Edits to an antibody Fv against pyridoxamine 5'-phosphate oxidase-like protein

Our target is pyridoxamine 5'-phosphate oxidase-like protein: MQEVLKFLTENPTFYIATVEGNKPRVRPFGFVMEYEGKLWFCTNNQKNVYKQLRENPYFEICTASPDGRWIRLRGKAVFNSTPAAKAKALEVMPSLRKMYSVDDGIFEVFYVEDGEATFCSLTGESKTIKF

Our starting Fv, numbered sequentially along each chain (H: is heavy, L: is light, and target residues have no prefix): VH: QVQLVQSGAEVKKPGASVKVSCKASGYSSEDTLINWMRQAPGQGLEWMGWIALDYGLKKYADKFQGRVTFTLDTSISTAYMELSRLRSDDTAVYYCARAFVLTFANDYWGQGTLVTVSS VL: DVVMTQSPLSLPVTLGQPASISCRSSQSLLTRFPNTLLHWYLQKPGQSPQLLIYKVSNRFSGVPDRFSGSGSGTDFTLKISRVEAEDVGVYYCMQAQYMPDTFGQGTKLEIK

Every structure and binding effect I describe is predicted by computation, and none is measured.

Mutant 1. We begin with L to M at position H:102, F to L at L:33, P to K at L:34 and N to L at L:35. In the starting design, our first reference, H:L102 rests on P28 and F29, and L:F33 on T9, V32, V92 and M93. L:P34 touches E10 and P12, and L:N35 touches P12. With these edits, the predicted verdict for binding is impairment. No reliable pose emerges, so I can only suspect lost hydrophobic packing.

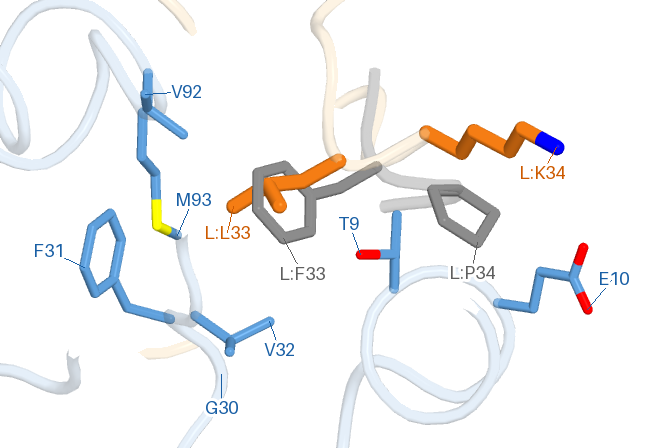
F to L at L:33 and P to K at L:34 near T9, E10 and V92, with old side chains gray, new ones orange and target residues blue. Each close-up shows one of several predicted models, with close polar atoms joined by dashes; only those that persist from model to model count as bonds in the text.

Mutant 2. Next come S to L at position H:29, Y to D at H:55, Q to M at L:97 and M to L at L:99. H:Y55 hydrogen-bonds to N44 and lies against Q46 and K47. H:S29 has no stable contact, L:Q97 grazes S95 and K98, and L:M99 leans on K98. The set seems to leave predicted affinity intact, and the reference stays. H:D55 keeps N44 and Q46, while neighboring H:D54 gains a salt bridge to K47, perhaps offsetting lost packing.

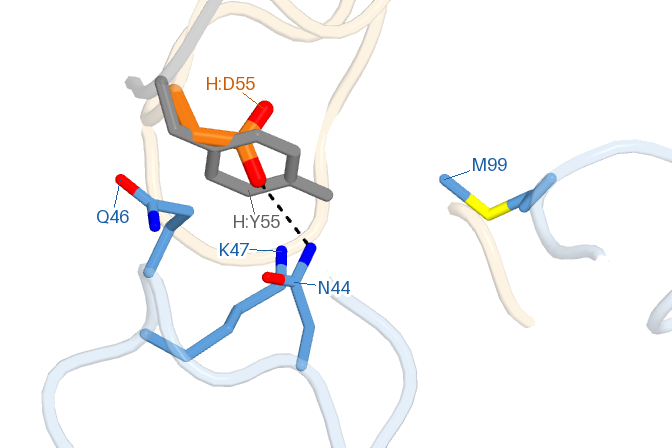
Y to D at H:55, beside N44, Q46 and K47.

Mutant 3. We try W to Q at position H:50, P to F at L:34, M to W at L:99 and D to Q at L:101. H:W50 sits on M99, L:P34 on E10 and P12, and L:M99 on K98, which also salt-bridges L:D101. My read on the prediction: probably a large loss in affinity. The complex cannot be modelled confidently. Removing both an aromatic contact and a charge pair is a plausible cause.

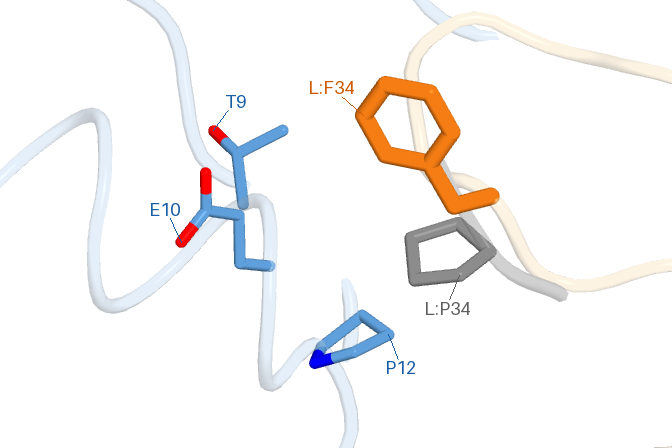
P to F at L:34, laid onto the reference pose near T9, E10 and P12.

Mutant 4. The edits are E to Q at position H:30, L to Y at H:57, K to I at H:59 and Y to E at L:98. H:E30 brushes N48, and H:L57 skims N44, M99, Y100 and I106. H:K59 presses on K98 and M99, and L:Y98 on P94. Predicted effect on the binder's hold: far looser. Without a dependable structure, I cannot assign blame.

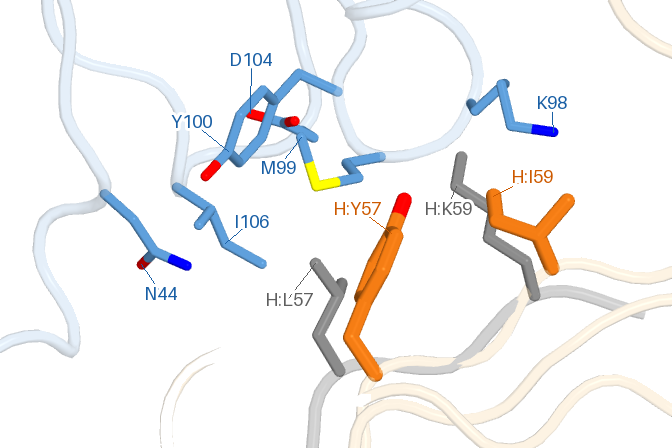
L to Y at H:57 and K to I at H:59, near K98, M99 and I106.

Mutant 5. Now take L to V at position H:57, F to V at L:33, P to R at L:34 and Y to I at L:98. These alter H:L57's glancing contacts, L:F33's patch around V92, L:P34's contact with E10 and P12, and L:Y98's with P94. In the model, this likely disfavors complex formation. H:V57, L:V33 and L:R34 only graze the target, and L:I98 loses steady contact, suggesting that shorter replacements for the aromatic rings cannot reach.

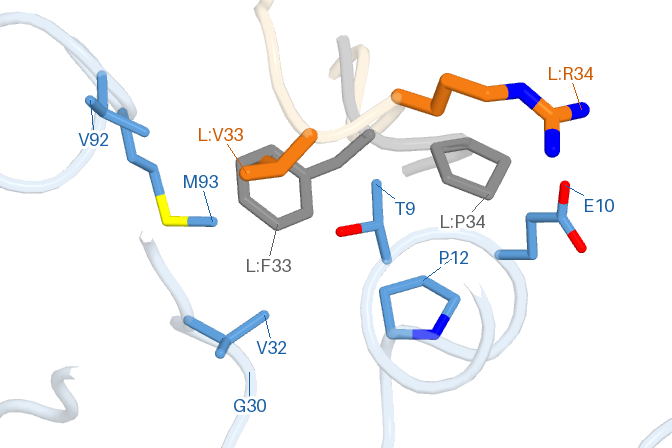
F to V at L:33 and P to R at L:34, near T9, P12 and V92.

Mutant 6. Here is a single edit, Y to T at position H:55, where tyrosine touches N44, Q46 and K47. Predicted affinity increases relative to the reference, and this becomes the new reference. Threonine gives up the N44 hydrogen bond but stays against Q46 and K47, and H:D54 bridges to K47. The smaller side chain may leave room for that pair.

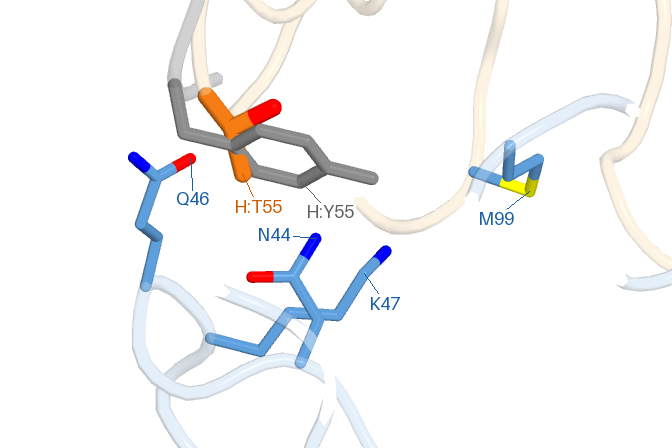
Y to T at H:55, beside N44, Q46 and K47.

Mutant 7. We combine S to L at position H:29, T to Y at H:55, L to V at L:30 and M to L at L:99. H:T55 contacts Q46 and K47, L:M99 contacts K98, and the other two have no steady partner. If these go in, the computed verdict is impairment. Tyrosine regains N44, but the H:D54 bridge disappears, as does H:L102's contact with F29. Given mutant 6, I suspect the tyrosine.

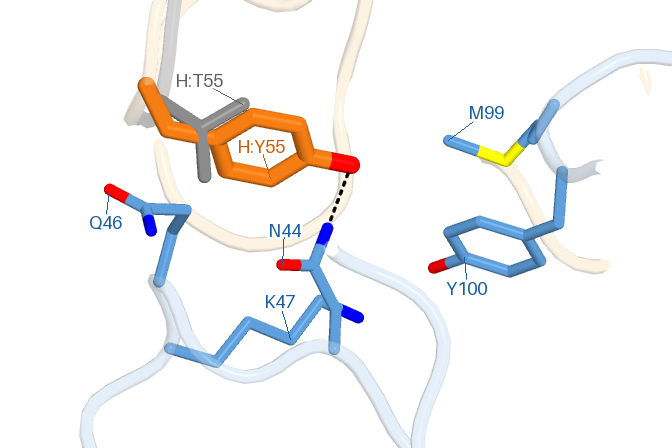
T to Y at H:55, near N44, Q46 and K47.

Mutant 8. T to M at position H:55 replaces the threonine lying against Q46 and K47. This seems to diminish predicted affinity. Methionine merely brushes Q46, so a long, flexible chain apparently fits this polar patch less well.

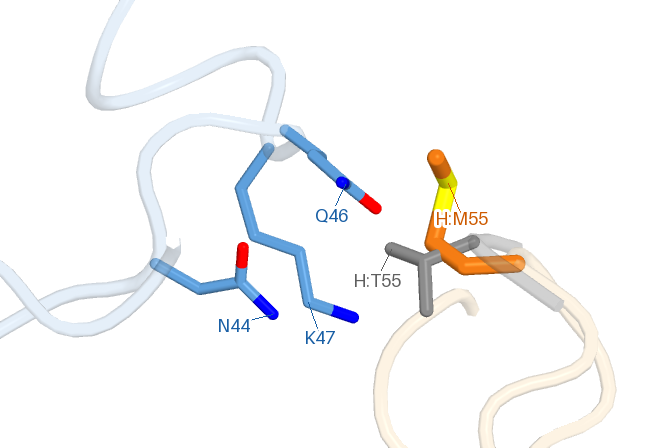
T to M at H:55, with N44, Q46 and K47.

Mutant 9. E to N at position H:30 changes a residue that only grazes N48. My read on the computation: probably a loss in affinity. Asparagine finds no stable partner, and H:F100 comes off P28. The effect may be indirect, since the local contacts explain little.

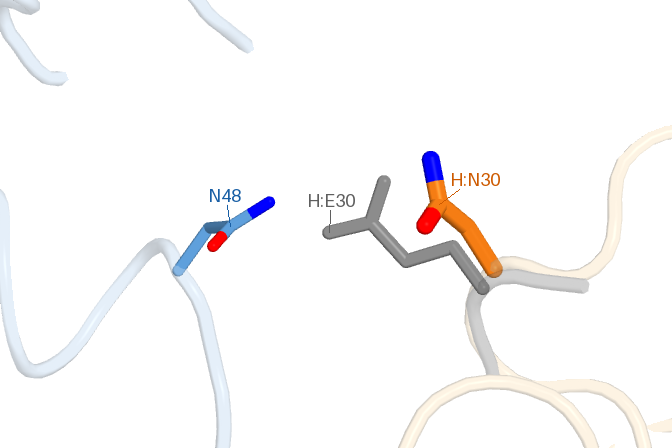
E to N at H:30, beside N48.

Mutant 10. The edit is T to N at position H:55, again facing Q46 and K47. Expected effect on the hold: looser. Asparagine hydrogen-bonds to Q46, and H:E30 gains hydrogen bonds with K47 and N48, but threonine's packing is gone. Polar groups must shed water to pair up, so the new bonds may not repay that loss.

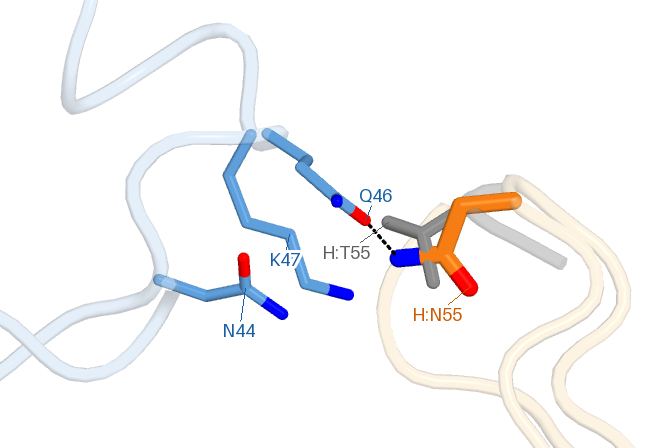
T to N at H:55, with N44, Q46 and K47.

Mutant 11. L to N at position H:102 replaces the leucine on P28 and F29. By prediction, this likely disfavors complex formation. Asparagine makes no lasting contact, and H:F100 loses P28 too. A polar amide is presumably a poor partner for these nonpolar rings.

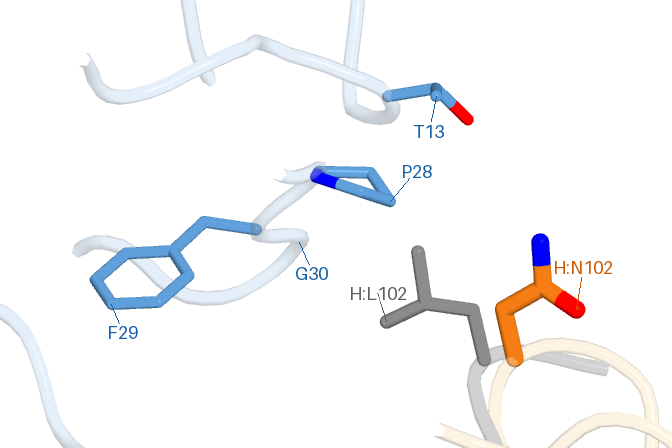
L to N at H:102, near T13, P28 and F29.

Mutant 12. Consider Q to T at position L:97, where glutamine skims P94, S95 and K98. Computed affinity decreases relative to the reference. Threonine skims the same residues, so the contacts offer no explanation.

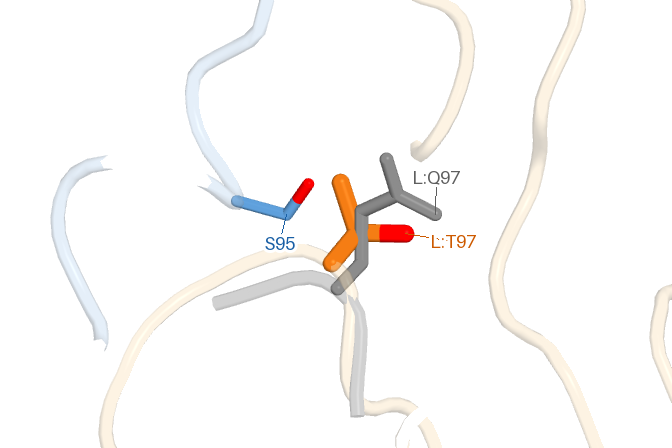
Q to T at L:97, beside S95.

Mutant 13. R to P at position L:32 replaces an arginine that rests on V92, close to K88. If it is introduced, the predicted verdict is improvement, and we carry it forward. Proline keeps V92, and L:F33 gains a backbone-to-backbone hydrogen bond with that residue, although L:M99 leaves K98. I infer relief of repulsion between positive charges, perhaps helped by a stiffer loop.

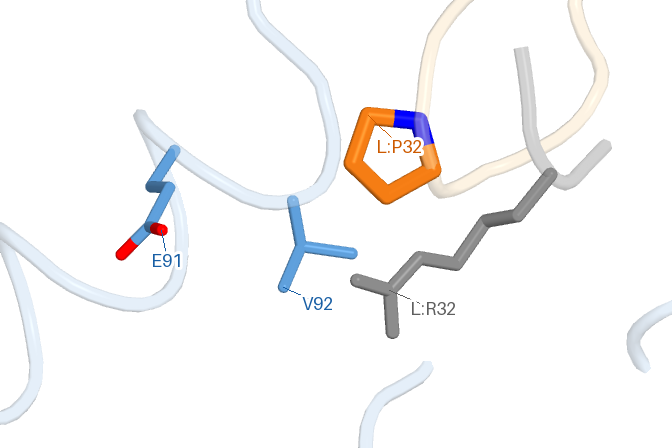
R to P at L:32, beside E91 and V92.

Mutant 14. We make D to G at position H:31, V to F at H:101, F to R at L:33 and Q to M at L:97. H:D31 salt-bridges K47, H:V101 touches M99, L:F33 covers T9, P12, V32, V92 and M93, and L:Q97 grazes P94, S95 and K98. Together they seem to enhance predicted affinity, and all four enter the reference. L:R33 hydrogen-bonds to T9 and the V32 backbone while still leaning on V92. H:F101 puts a ring on M99, H:G31 gives up the salt bridge, L:M97 remains peripheral, and H:E30 picks up R27. The new hydrogen bonds or the larger ring may help, but no edit is isolated.

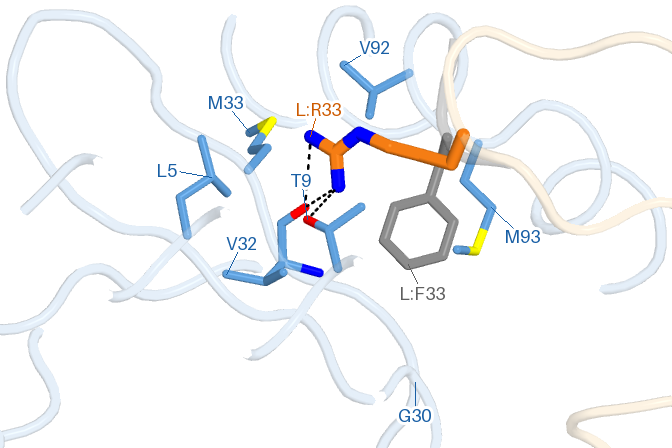
F to R at L:33, near T9, V32 and V92.

Mutant 15. D to W at position L:101 replaces the aspartate paired with K98. My read on the model: probably a large loss in affinity. No trustworthy pose remains. Tryptophan adds bulk and cannot supply the charge, which, alongside mutant 3, suggests this salt bridge is an anchor.

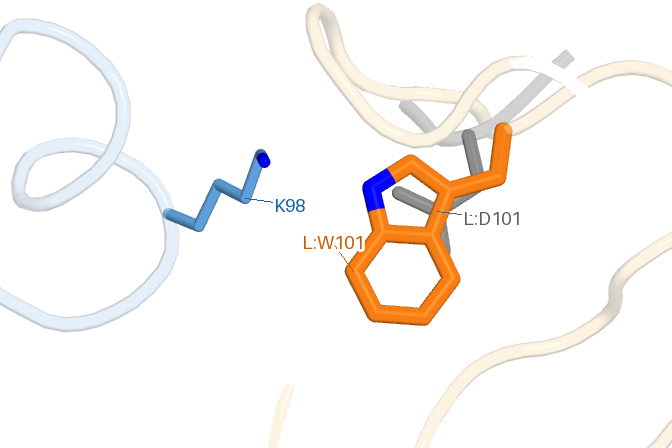
D to W at L:101, beside K98.

Mutant 16. The edits are T to Y at position H:55, F to V at H:101, R to F at L:33 and M to Q at L:97. Beforehand, H:T55 touches Q46 and K47, H:F101 touches M99, L:R33 bonds to T9 and V32, and L:M97 skims the S95 region. Predicted effect on the hold: far looser. L:F33 recovers broad packing, but arginine's hydrogen bonds, the H:D54 bridge and H:E30's contact with R27 all vanish. Those losses plausibly add up.

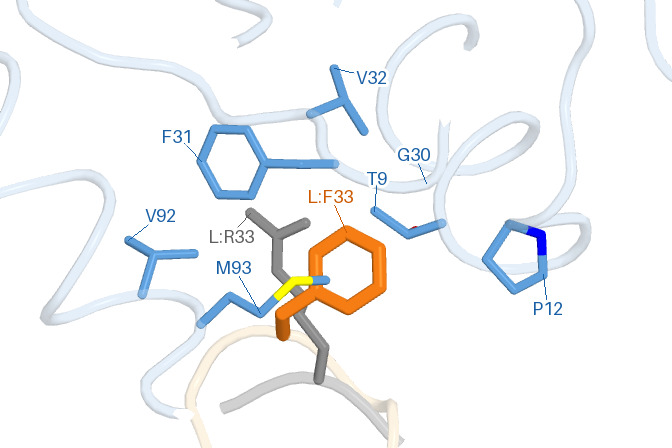
R to F at L:33, near T9, P12, V92 and M93.

Mutant 17. We try T to D at position H:55, T to S at L:31, P to R at L:32 and R to F at L:33. H:T55 meets Q46 and K47, L:T31 meets P94, L:P32 meets V92, and L:R33 bonds to T9 and V32. In the model, this likely disfavors complex formation. H:D55 bonds to N44 and bridges to K47, while L:R32 bridges to E91 but again sits near K88. L:S31 loses P94, and L:F33 trades hydrogen bonds for packing. The new salt bridges apparently fail to cover the costs.

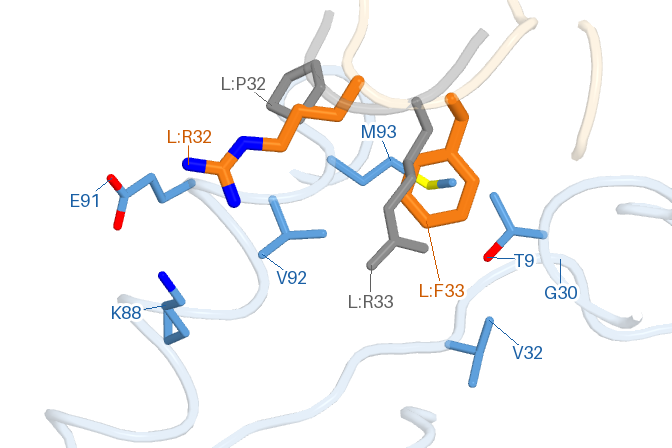
R to F at L:33 and P to R at L:32, near T9, K88, E91 and V92.

The best design overall is mutant 14, predicted to bind far better than the start. It carries H:G31, H:T55, H:F101, L:P32, L:R33 and L:M97: VH: QVQLVQSGAEVKKPGASVKVSCKASGYSSEGTLINWMRQAPGQGLEWMGWIALDTGLKKYADKFQGRVTFTLDTSISTAYMELSRLRSDDTAVYYCARAFFLTFANDYWGQGTLVTVSS VL: DVVMTQSPLSLPVTLGQPASISCRSSQSLLTPRPNTLLHWYLQKPGQSPQLLIYKVSNRFSGVPDRFSGSGSGTDFTLKISRVEAEDVGVYYCMQAMYMPDTFGQGTKLEIK

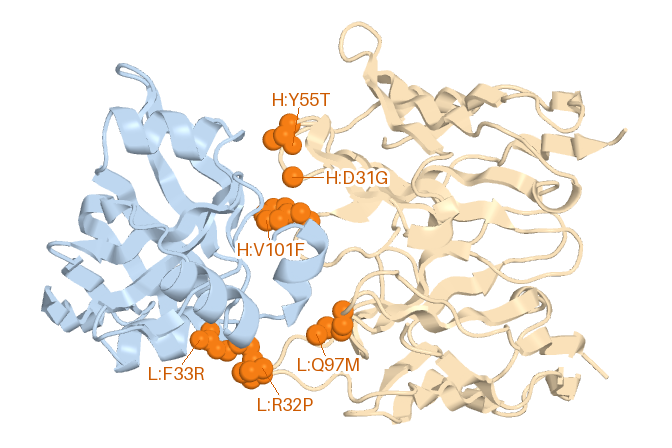
The whole final complex, with the target pale blue, the binder pale orange and side chains that differ from the start as orange spheres.

So what does this target want? Around K98 and M99, the predictions favor an aspartate at L:101 for the lysine, supported by a backbone hydrogen bond from L:A96, with aromatic rings at H:50, H:101 and H:104 against the methionine. They favor a hydrophobic leucine at H:102 near F29, and a compact threonine at H:55 that packs against Q46 and K47 while H:D54 pairs with K47. Beside V92, they favor proline at L:32 and a hydrogen-bonding arginine at L:33, though the evidence for L:R33 and H:F101 comes only from combined edits.

The predictions argue against losing the charge at L:101, putting a polar amide at H:102, placing a positive charge near K88, or using tyrosine, methionine or asparagine in place of H:T55. Small aliphatic residues at L:33 also fare poorly in the combinations tried. Even lightly touching positions such as H:30 and L:97 deserve care, and extra polar contacts alone do not guarantee better predicted binding.